What an antibody needs to fit a Xanthomonas SinR family protein

An aspartate sat in a highly charged loop of our target, a SinR family protein from Xanthomonas, with the arginines of an antibody Fv reaching toward it. From that starting point, a script made changes to the Fv, each round building on the best design so far. Every structure here was computed, and every effect on binding was a judgment drawn from how a prediction model rated the interface, with nothing measured.

The target sequence: MPTYMVSFECKSSDKDYTGFFSKIKEIGHPWSNDVGSTWLIGHLGNASTIRDILKRHLDKEDRLLVAKLARKDAAWSGFSTMSSEWLMRHLS

The starting Fv: VH: QVQLVQSGAEVKKPGASVKVSCKAFGYTFTKYVIHWVRQAPGQGLEWVGWIRPRDGKTKYAQKFQGRVTMTRDTSISTAYMELSRLRSDDTAVYYCARMKRKNLAYWFDVWGQGTMVTVSS VL: DIQMTQSPSSVSASVGDRVTIACRASQDVGFQLNWYQQRPGKAPQLLIYAFNRLQSGVPSRFSGSGSGTDFTLTINSLQPEDFATYYCQQSDFPPSTFGGGTKLEIK

This is the structural model for those sequences.
């Protein structure tokens, strides 16, 4: 199953983002929040499909990036042990 | 300066109702959700519910369903919490707090000074 | 509802000490955990949001760590103004829940 990096910025303090967060949890496997607003998810679709599913729950001022991650060419530093183990399993 | 100012202390008998106000200063009232949190004497913090001032949408903790009503008046930047059918274990300080958020995380960055509600026979 | 368990319920310490306070969630809350300080007779004040980020104006001797179900507040080199009750809060929207509190007392 391909791994995607999803980076987002939900800017409104009063918008109901429940749908966005429910959808991202439904379609992926949440990973470390050590980098803040970044999630790594597994999904059988492509980046544009993931973007379109999630984008429905956002406003125009919100930001969303979805990028496919290559296996065996990822490196990281400063993460917790648990987060580093997850990264090794999914990206190595 | 961002501030939330609450109404004064209330003494009530069991079975009565109380309505606490929370007036916002120094920010756009309609852009932030207001939460209500209470603290019984010597006890911890307990979430009561929230109101979204923009449209008046609310969510209440299950424990308070049917007894709590949260409203707001956007013309005076004021939120209200009304608790009915009061019992002695409703005696607490009631706080309003502004919700701030970044992505998944949210927190209460500004709190009102609290309103003591005493329910005694 | 997600239950938050703080430990210890109270701790006695001296000025200059390092203190740690633990908070455990009954379910994975990711990084959605906040810390509040409450001095006697005052409203709570935000110390740390999103598990490890200091609120503006909070001294750097406060720090937060953890993830998932286990979180820690650390106070390095205690000062007299730090003797207060500390609450963790998971910020799942809604319902938000708080830990039972940890009272930090002067030894």
């Amino acid at each position: 199953m391909p791994t995607y990096m999803v980076s987002f910025e939900c800017k409104s303090s009063d918008k109901d983002y429940t749908g966005f967060f429910s959808k991202i949890k439904e379609i992926g496997h949440p990973w470390s929040n050590d980098v803040g607003s970044t999630w790594l998810i597994g999904h059988l679709g492509n980046a544009s499909t993931i973007r379109d599913i999630l984008k429905r729950h956002l406003d125009k001022e919100d930001r969303l990036l979805v990028a496919k991650l290559a296996r065996k060419d990822a490196a990281w530093s400063g993460f917790s042990t648990m987060s580093s183990e997850w990264l090794m399993r999914h990206l190595s | 300066q961002v501030q939330l100012v609450q109404s004064g202390a209330e003494v009530k008998k069991p079975g009565a109702s109380v309505k606490v106000s929370c007036k916002a200063f120094g920010y756009t009232f309609t852009k932030y959700v207001i939460h209500w949190v209470r603290q019984a004497p010597g006890q911890g913090l307990e979430w009561v519910g929230w109101i979204r001032p923009r449209d008046g949408k609310t969510k209440y903790a299950q424990k308070f369903q049917g007894r709590v009503t949260m409203t707001r008046d956007t013309s005076i930047s004021t939120a209200y919490m009304e608790l009915s059918r009061l019992r002695s274990d409703d005696t607490a300080v009631y706080y309003c707090a502004r919700m701030k958020r970044k992505n998944l995380a949210y927190w209460f960055d500004v709190w009102g000074q609290g309103t003591m509600v005493t329910v005694s026979s | 509802d997600i239950q938050m368990t703080q430990s210890p319920s109270s701790v006695s310490a001296s000025v200059g000490d390092r203190v740690t306070i633990a908070c455990r969630a009954s379910q994975d809350v990711g990084f959605q955990l906040n810390w509040y300080q409450q001095r006697p007779g005052k409203a709570p004040q935000l110390l740390i949001y999103a598990f490890n980020r200091l609120q503006s104006g909070v001294p750097s001797r406060f720090s937060g760590s953890g993830s998932g179900t286990d979180f820690t507040l650390t106070i390095n080199s205690l000062q007299p103004e730090d003797f207060a009750t500390y609450y963790c809060q998971q910020s799942d929207f809604p319902p938000s829940t708080f830990g039972g509190g940890t009272k930090l007392e002067i030894k």

I'll call the antibody's residues heavy or light, numbered sequentially along each chain rather than by an antibody scheme. That aspartate was target Asp14. Heavy Arg52 hydrogen-bonded to its backbone, heavy Arg54 formed a salt bridge with it, and heavy Val33 rested against it. In CDR-H3, heavy Arg101 and Asn103 bonded to the target's backbone, while heavy Leu104 met an aromatic patch made of target Phe8, Phe21 and Trp39. The light chain offered little beyond its Phe31, which lay against target Asn33.

Round 1. Light F93K, in CDR-L3, came out behind in the prediction. The phenylalanine had only grazed target Thr18, yet with lysine there the model could not place the antibody with confidence. So faint a contact hardly explained the result, although the ring may have helped support its own loop. The starting design stayed.

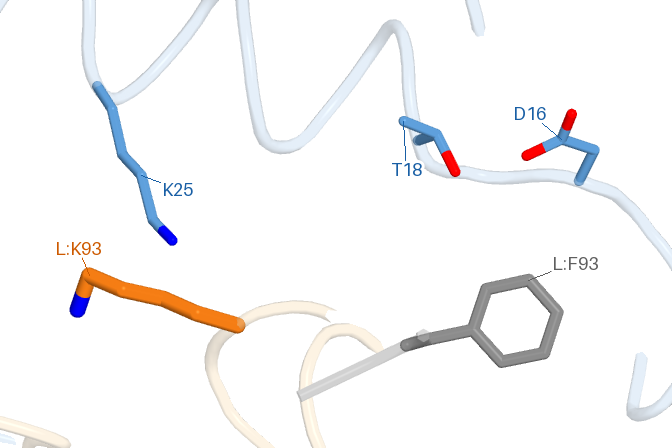
Light F93K, laid onto the earlier design's pose, with the old side chain in gray, the new one in orange, and target Asp16, Thr18 and Lys25 in blue. In every panel, a dashed line is a polar contact in that particular model; some don't hold up in repeat predictions, and the text doesn't count them.

Round 2. Light G30W, in CDR-L1, brought a large predicted gain. Glycine had made no lasting contact, whereas tryptophan spread across target Phe21, Lys25, Pro30 and Trp39. The pose shifted: light Phe31 reached target Phe21, heavy Leu104 traded target Trp39 for Phe20, and the backbone of heavy Lys31 bonded to target Ser13. The broad indole ring probably helped by covering nonpolar surface that glycine had left open. This change was carried forward.

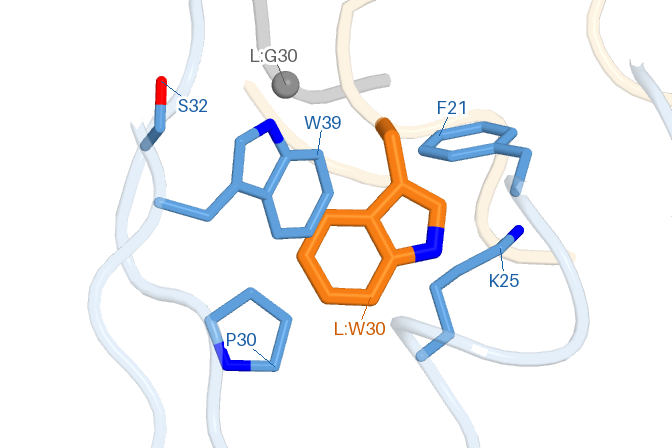
Light G30W with target Phe21, Lys25, Pro30, Ser32 and Trp39.

Round 3. Heavy K31Y, R54M and N103P, together with light R53V, were strongly disfavored by the calculation. Heavy Arg54 and light Arg53 had formed salt bridges with target Asp14 and Asp34, respectively, while heavy Asn103 had touched target Phe8 and bonded to the backbone of target Cys10. The replacements lacked those charges and that amide, and no reliable complex emerged. No single change could be blamed, and none was kept.

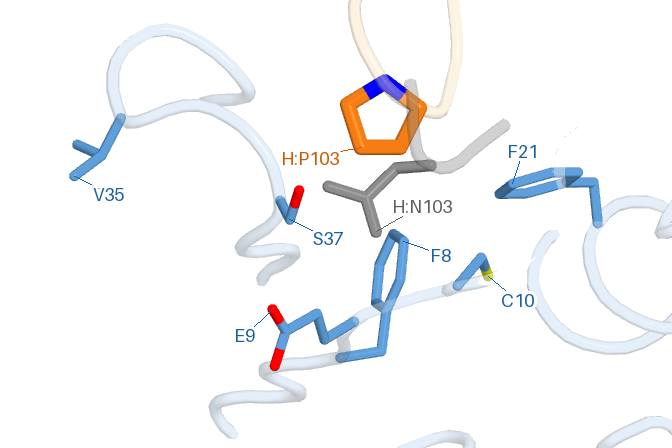
Heavy N103P with target Phe8, Glu9, Cys10, Phe21, Val35 and Ser37.

Round 4. Heavy L104A, in CDR-H3, was expected to reduce affinity. Leucine had nestled among target Phe8, Phe20 and Phe21, and alanine reached only Phe21. Light Trp30 also lost its hold on target Phe21 and Trp39. In this setting, shortening the side chain seemed to loosen the wider hydrophobic cluster, and leucine stayed.

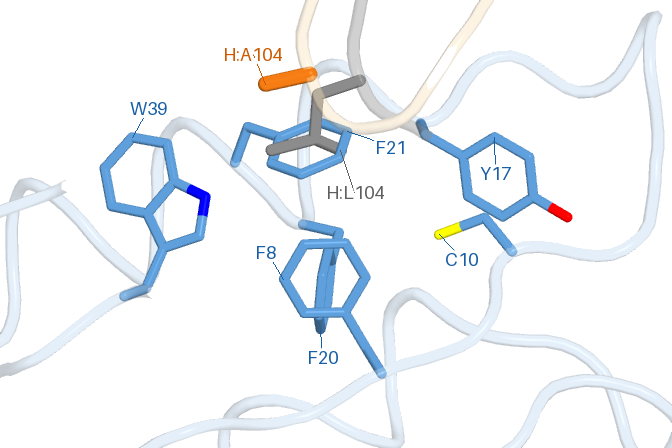
Heavy L104A with target residues including Phe8, Phe20, Phe21 and Trp39.

Round 5. Heavy K102Y, also in CDR-H3, left the prediction essentially level. Lysine had skimmed target Val35, and tyrosine settled against it, as a ring can against a nonpolar side chain. Heavy Asn103 gained a bond to the backbone of target Phe8, but heavy Arg101 lost its bond to target Lys15, and light Asp92 its salt bridge with target Lys25. Gains and losses may have cancelled. The change was not adopted.

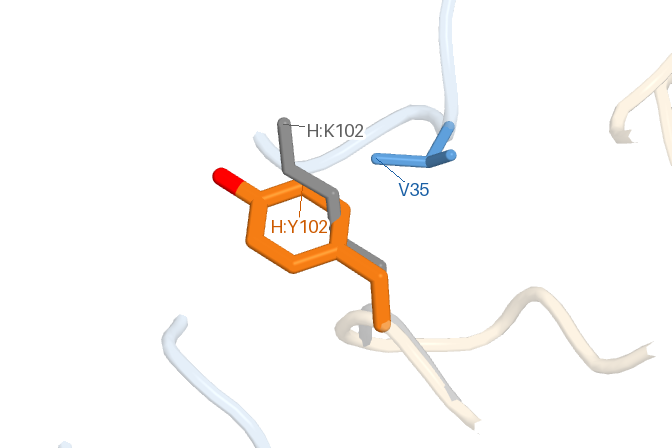
Heavy K102Y beside target Val35.

Round 6. With heavy M99S, at the base of CDR-H3, came a large predicted loss. Methionine had made only glancing contact with target Ser13, but the serine variant had no dependable placement. The contacts did not account for that; perhaps methionine's bulk braced the loop from within. The best design so far stood.

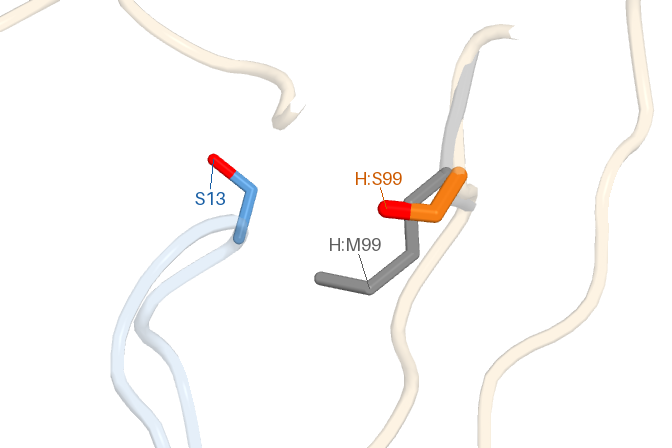
Heavy M99S, laid onto the earlier design's pose, near target Ser13.

Round 7. Light R53K, in CDR-L2, was neither favored nor disfavored by the calculation. Lysine made the same salt bridge with target Asp34 that arginine had, and light Phe51 picked up a contact with that aspartate. Either long, positive side chain apparently served, and arginine remained.

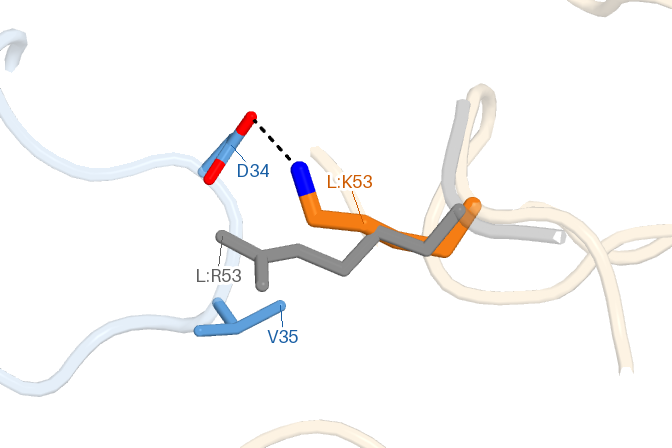
Light R53K with target Asp34 and Val35.

Round 8. Heavy R52N, in CDR-H2, came out far behind in the prediction. Arginine had lain along target Asp14 and bonded to its backbone; with asparagine, the binding arrangement became uncertain. A shorter, neutral side chain plausibly suited a loop bearing target Asp14 and Asp16 less well. The change was dropped.

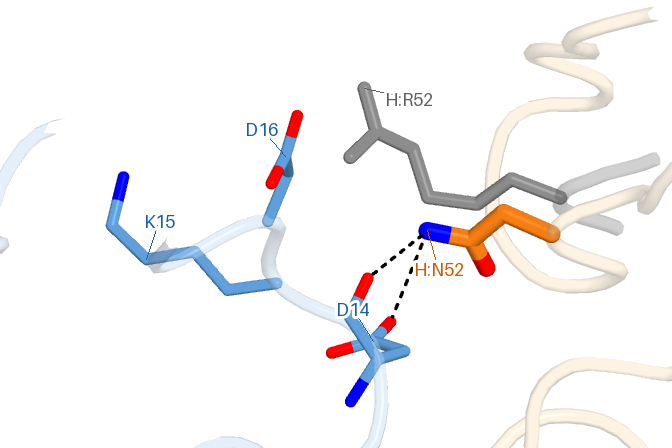
Heavy R52N with target Asp14, Lys15 and Asp16.

Round 9. Heavy N103F, in CDR-H3, was expected to reduce affinity sharply. Asparagine had touched target Phe8 while hydrogen-bonding to the backbone of target Cys10, and the variant could not be positioned convincingly. Despite the aromatic neighbor, this spot seemed to call for a small amide able to pair with exposed backbone, which a phenyl ring cannot do. Asparagine stayed.

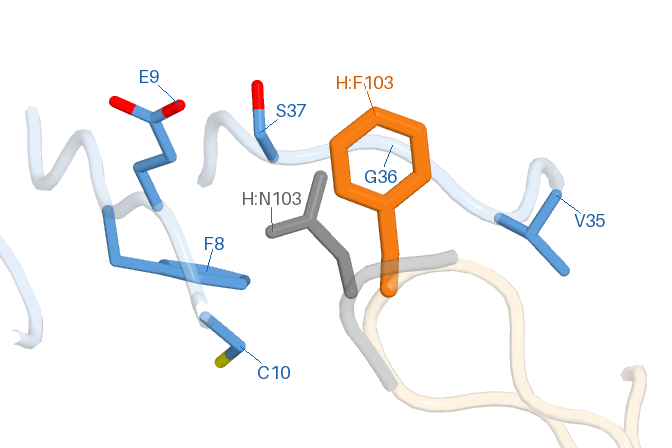
Heavy N103F with target Phe8, Glu9, Cys10, Val35, Gly36 and Ser37.

Round 10. Heavy K31T and R54M, with light A50F and F51S, produced a large predicted loss. In CDR-L2, light Ala50 had fitted against target Val35, and light Phe51 against target Asn33. Crowding at the former, lost surface at the latter, or removal of the heavy Arg54 salt bridge could each have mattered. The variant gave no trustworthy complex to examine, and the set was discarded.

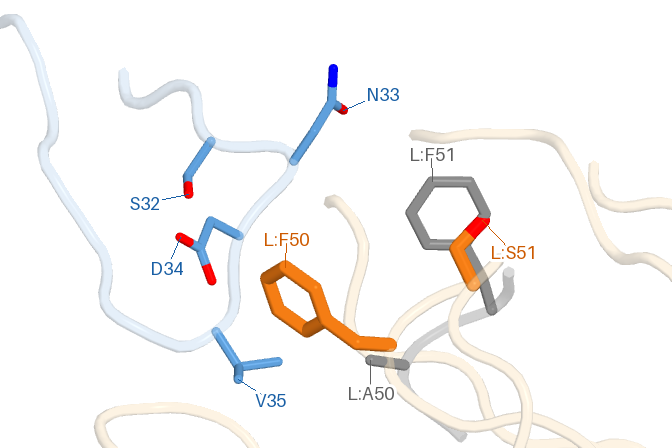
Light A50F and F51S with target Ser32, Asn33, Asp34 and Val35.

Round 11. Heavy F108L, at the far end of CDR-H3, made no appreciable difference to the prediction. Neither side chain consistently reached the target. Contacts shuffled elsewhere, with heavy Lys102 gaining a salt bridge to target Asp34 and heavy Asn103 leaving target Phe8. Another hydrophobic residue seemed tolerable here, but phenylalanine was retained.

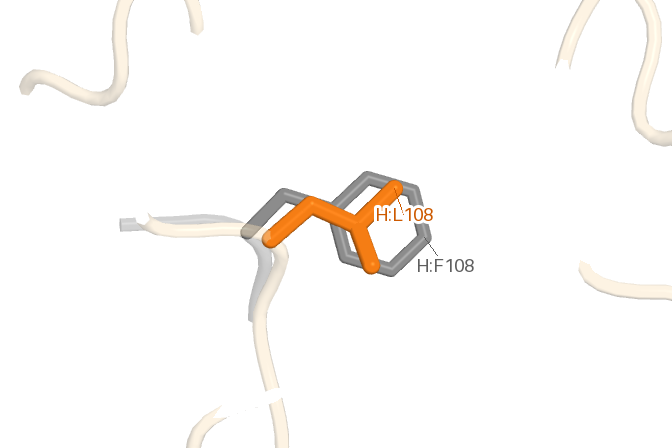
Heavy F108L, with no target residue close enough to be drawn.

Round 12. Heavy K102Y and L104A, with light S91L and F93W, came out ahead in the prediction. Heavy Tyr102 leaned on target Val35, and heavy Ala104 met target Phe21 and Trp39. In CDR-L3, light Trp93 touched target Ser22 where phenylalanine had touched Thr18, while light Leu91 made no regular contact. Heavy Arg101 moved its hydrogen bonding from the backbone of target Lys15 to that of Cys10 and Ser12, as heavy Asn103 let go of target Cys10. Remember that, alone, heavy K102Y had been neutral and heavy L104A a predicted loss. Their effects may have depended on their neighbors, or the light changes may have outweighed them. All four were carried forward.

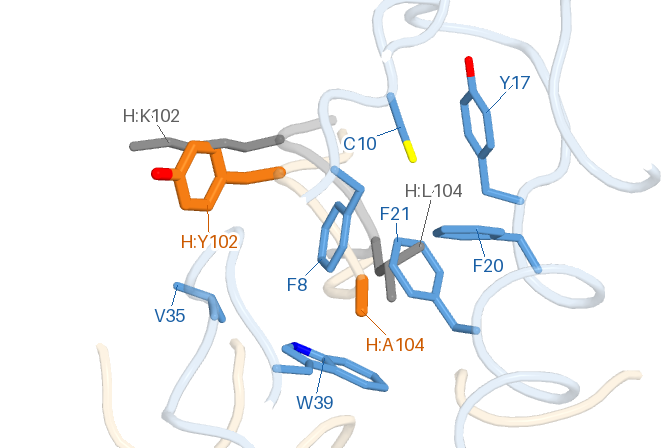
Heavy L104A and K102Y with target residues including Phe8, Cys10, Phe21, Val35 and Trp39.

Round 13. Heavy R52K, R101F and Y106R, plus light F51I, were disfavored by the calculation. Heavy Lys52 formed a salt bridge with target Asp14 but lacked arginine's bond to the backbone. Heavy Phe101 lay along target Cys10 through Ser13 without the old hydrogen bonds, and heavy Arg106 bonded to the backbone of target Ser13 and Lys15, where tyrosine had engaged Tyr17 and Thr18. Light position 51 stayed off the target. The pose shifted and CDR-H1 lost contacts with target Ser13 and Asp14, which the new interactions apparently did not repay. Nothing was kept.

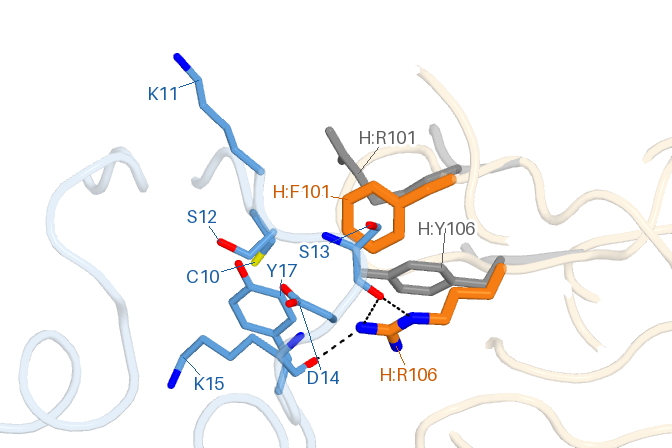
Heavy R101F and Y106R, with the old binder laid onto the new pose, beside target Cys10 through Lys15 and Tyr17.

Round 14. Heavy R54H, with light W30Y, F51H and N52K, fell far behind in the prediction. Light His51 and Lys52 added a hydrogen bond and a salt bridge, respectively, to target Asp34. However, heavy His54 scarcely reached target Asp14, losing that salt bridge, and light Tyr30 kept target Lys25 and Pro30 but not Ser32. New polar contacts at target Asp34 seemed a poor exchange, though no change was isolated. The best design so far held.

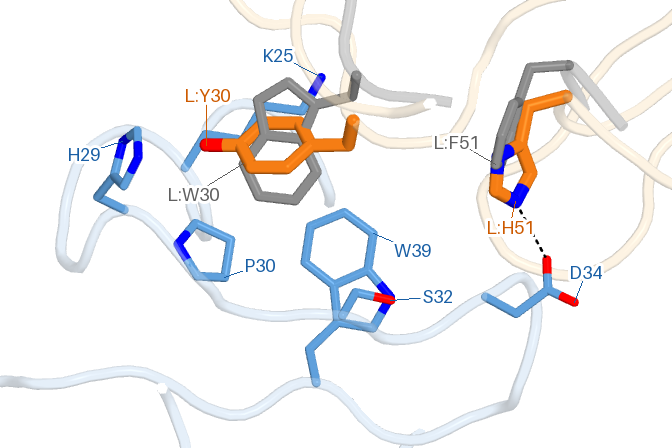
Light W30Y and F51H with target Lys25, His29, Pro30, Ser32, Asp34 and Trp39.

Round 15. Heavy R52N, now tried on the updated design, again gave a large predicted loss. This time the complex could be read: asparagine kept arginine's contact and backbone bond with target Asp14, and even added a hydrogen bond to that residue. The contacts therefore did not explain the result. The missing positive charge beside an acidic side chain was a reasonable suspect in both rounds, and arginine stayed.

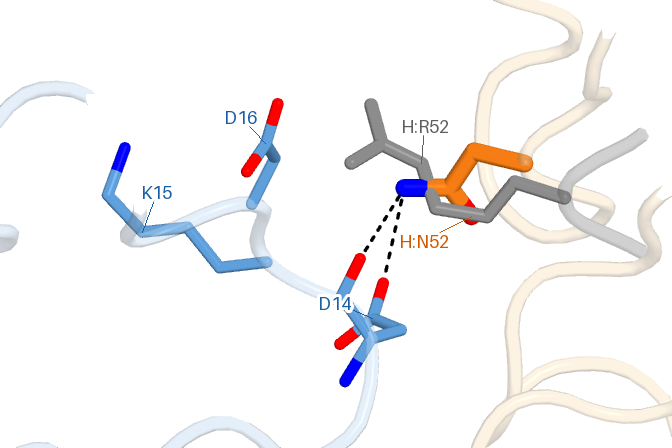
Heavy R52N beside target Asp14, Lys15 and Asp16.

Round 16. Light R53L came out about even in the calculation. Leucine gave up the salt bridge with target Asp34 and only brushed Val35, while light Trp93 moved from target Ser22 to Asp16 and Thr18. The bridge thus looked dispensable, as charge pairs exposed to water often are. The change was not taken up.

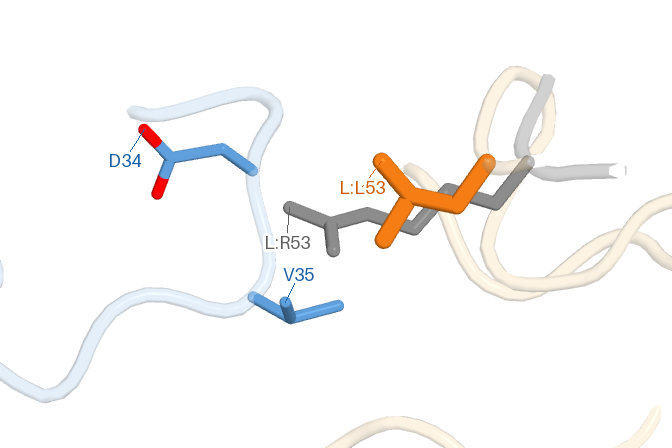
Light R53L with target Asp34 and Val35.

Round 17. Heavy R52D, N103D and Y106V, with light W30Y, were expected to reduce affinity greatly. No credible placement remained. Heavy Asp52 put a negative charge where arginine had faced target Asp14, making repulsion plausible. Heavy Asp103 lacked the amide that had donated a hydrogen bond to the backbone of target Val35, and valine was probably too short to replace heavy Tyr106 at target Tyr17 and Thr18. These effects could not be separated, and all four changes were dropped.

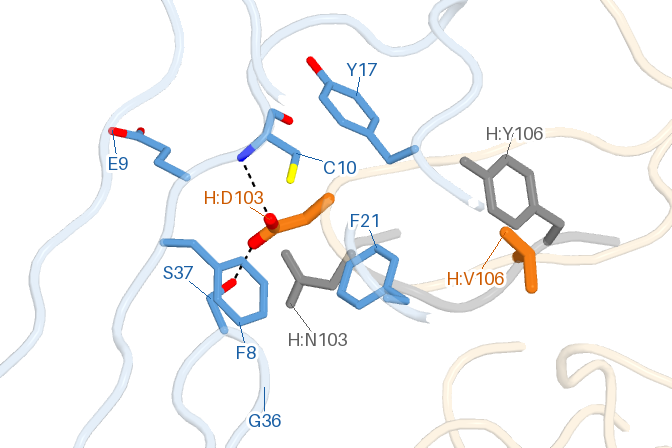
Heavy N103D and Y106V with target residues including Phe8, Cys10, Tyr17, Phe21 and Ser37.

Round 18. Light P94S, in CDR-L3, was favored by the calculation. Proline had only just reached target Thr18, and serine made no persistent contact. The differences appeared elsewhere: heavy Asn103 met target Phe21 and hydrogen-bonded to Ser37, and heavy Ala105 reached target Val35, while heavy Val33 left target Asp14 and heavy Ala104 left target Trp39. Releasing proline's backbone constraint may have let neighboring CDR-H3 settle differently. The change was kept.

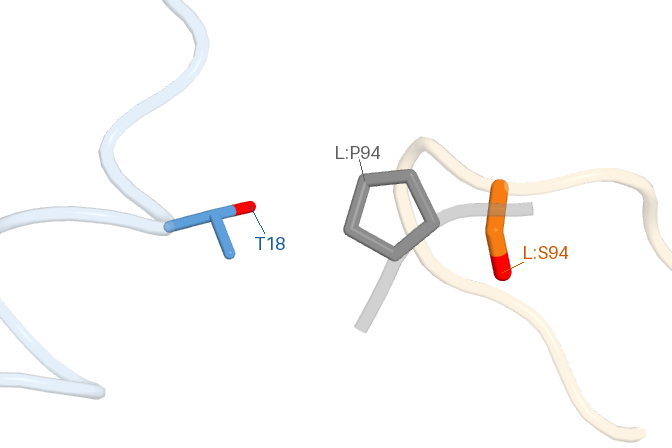
Light P94S near target Thr18.

That gave the best design overall, carrying heavy K102Y and L104A and light G30W, S91L, F93W and P94S. It came out far ahead of the start in the prediction, with a confidently modelled interface.

Its sequence: VH: QVQLVQSGAEVKKPGASVKVSCKAFGYTFTKYVIHWVRQAPGQGLEWVGWIRPRDGKTKYAQKFQGRVTMTRDTSISTAYMELSRLRSDDTAVYYCARMKRYNAAYWFDVWGQGTMVTVSS VL: DIQMTQSPSSVSASVGDRVTIACRASQDVWFQLNWYQQRPGKAPQLLIYAFNRLQSGVPSRFSGSGSGTDFTLTINSLQPEDFATYYCQQLDWSPSTFGGGTKLEIK

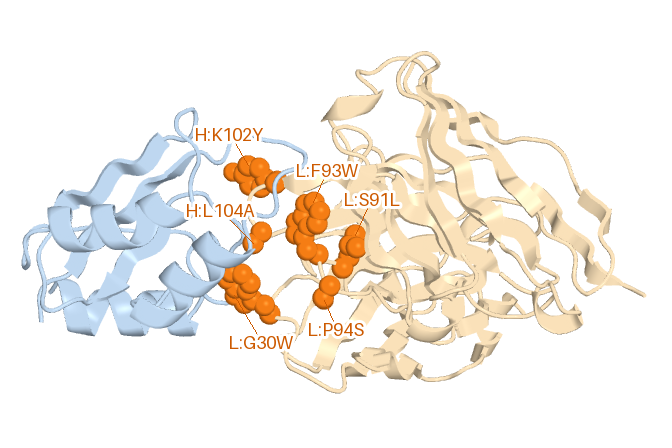
The whole final complex, with the target in pale blue, the binder in pale orange, and side chains that differ from the start as orange spheres.

So what did this target want from a binder? Around target Asp14, the predictions favored long, positive side chains: arginine at heavy 52, and probably at heavy 54, which was only ever changed alongside other positions. Over target Phe21, Lys25 and Trp39, they favored a broad aromatic ring, with tryptophan at light 30 giving the clearest gain from a single change. Along the target's exposed backbone, they favored hydrogen-bond donors, namely asparagine at heavy 103 and, on less direct evidence, arginine at heavy 101. Away from close contact, methionine at heavy 99 and serine at light 94 were preferred, perhaps for loop shape. Tyrosine at heavy 102, alanine at heavy 104, leucine at light 91 and tryptophan at light 93 earned support only as a group.

The calculations argued against a neutral or acidic residue at heavy 52, a bulky ring at heavy 103, lysine at light 93, and shrinking heavy 99 or heavy 104 on its own. They showed little reward for charge pairing with target Asp34, so the predicted priorities were the target's Asp14 loop, its aromatic patch and the backbone beside them.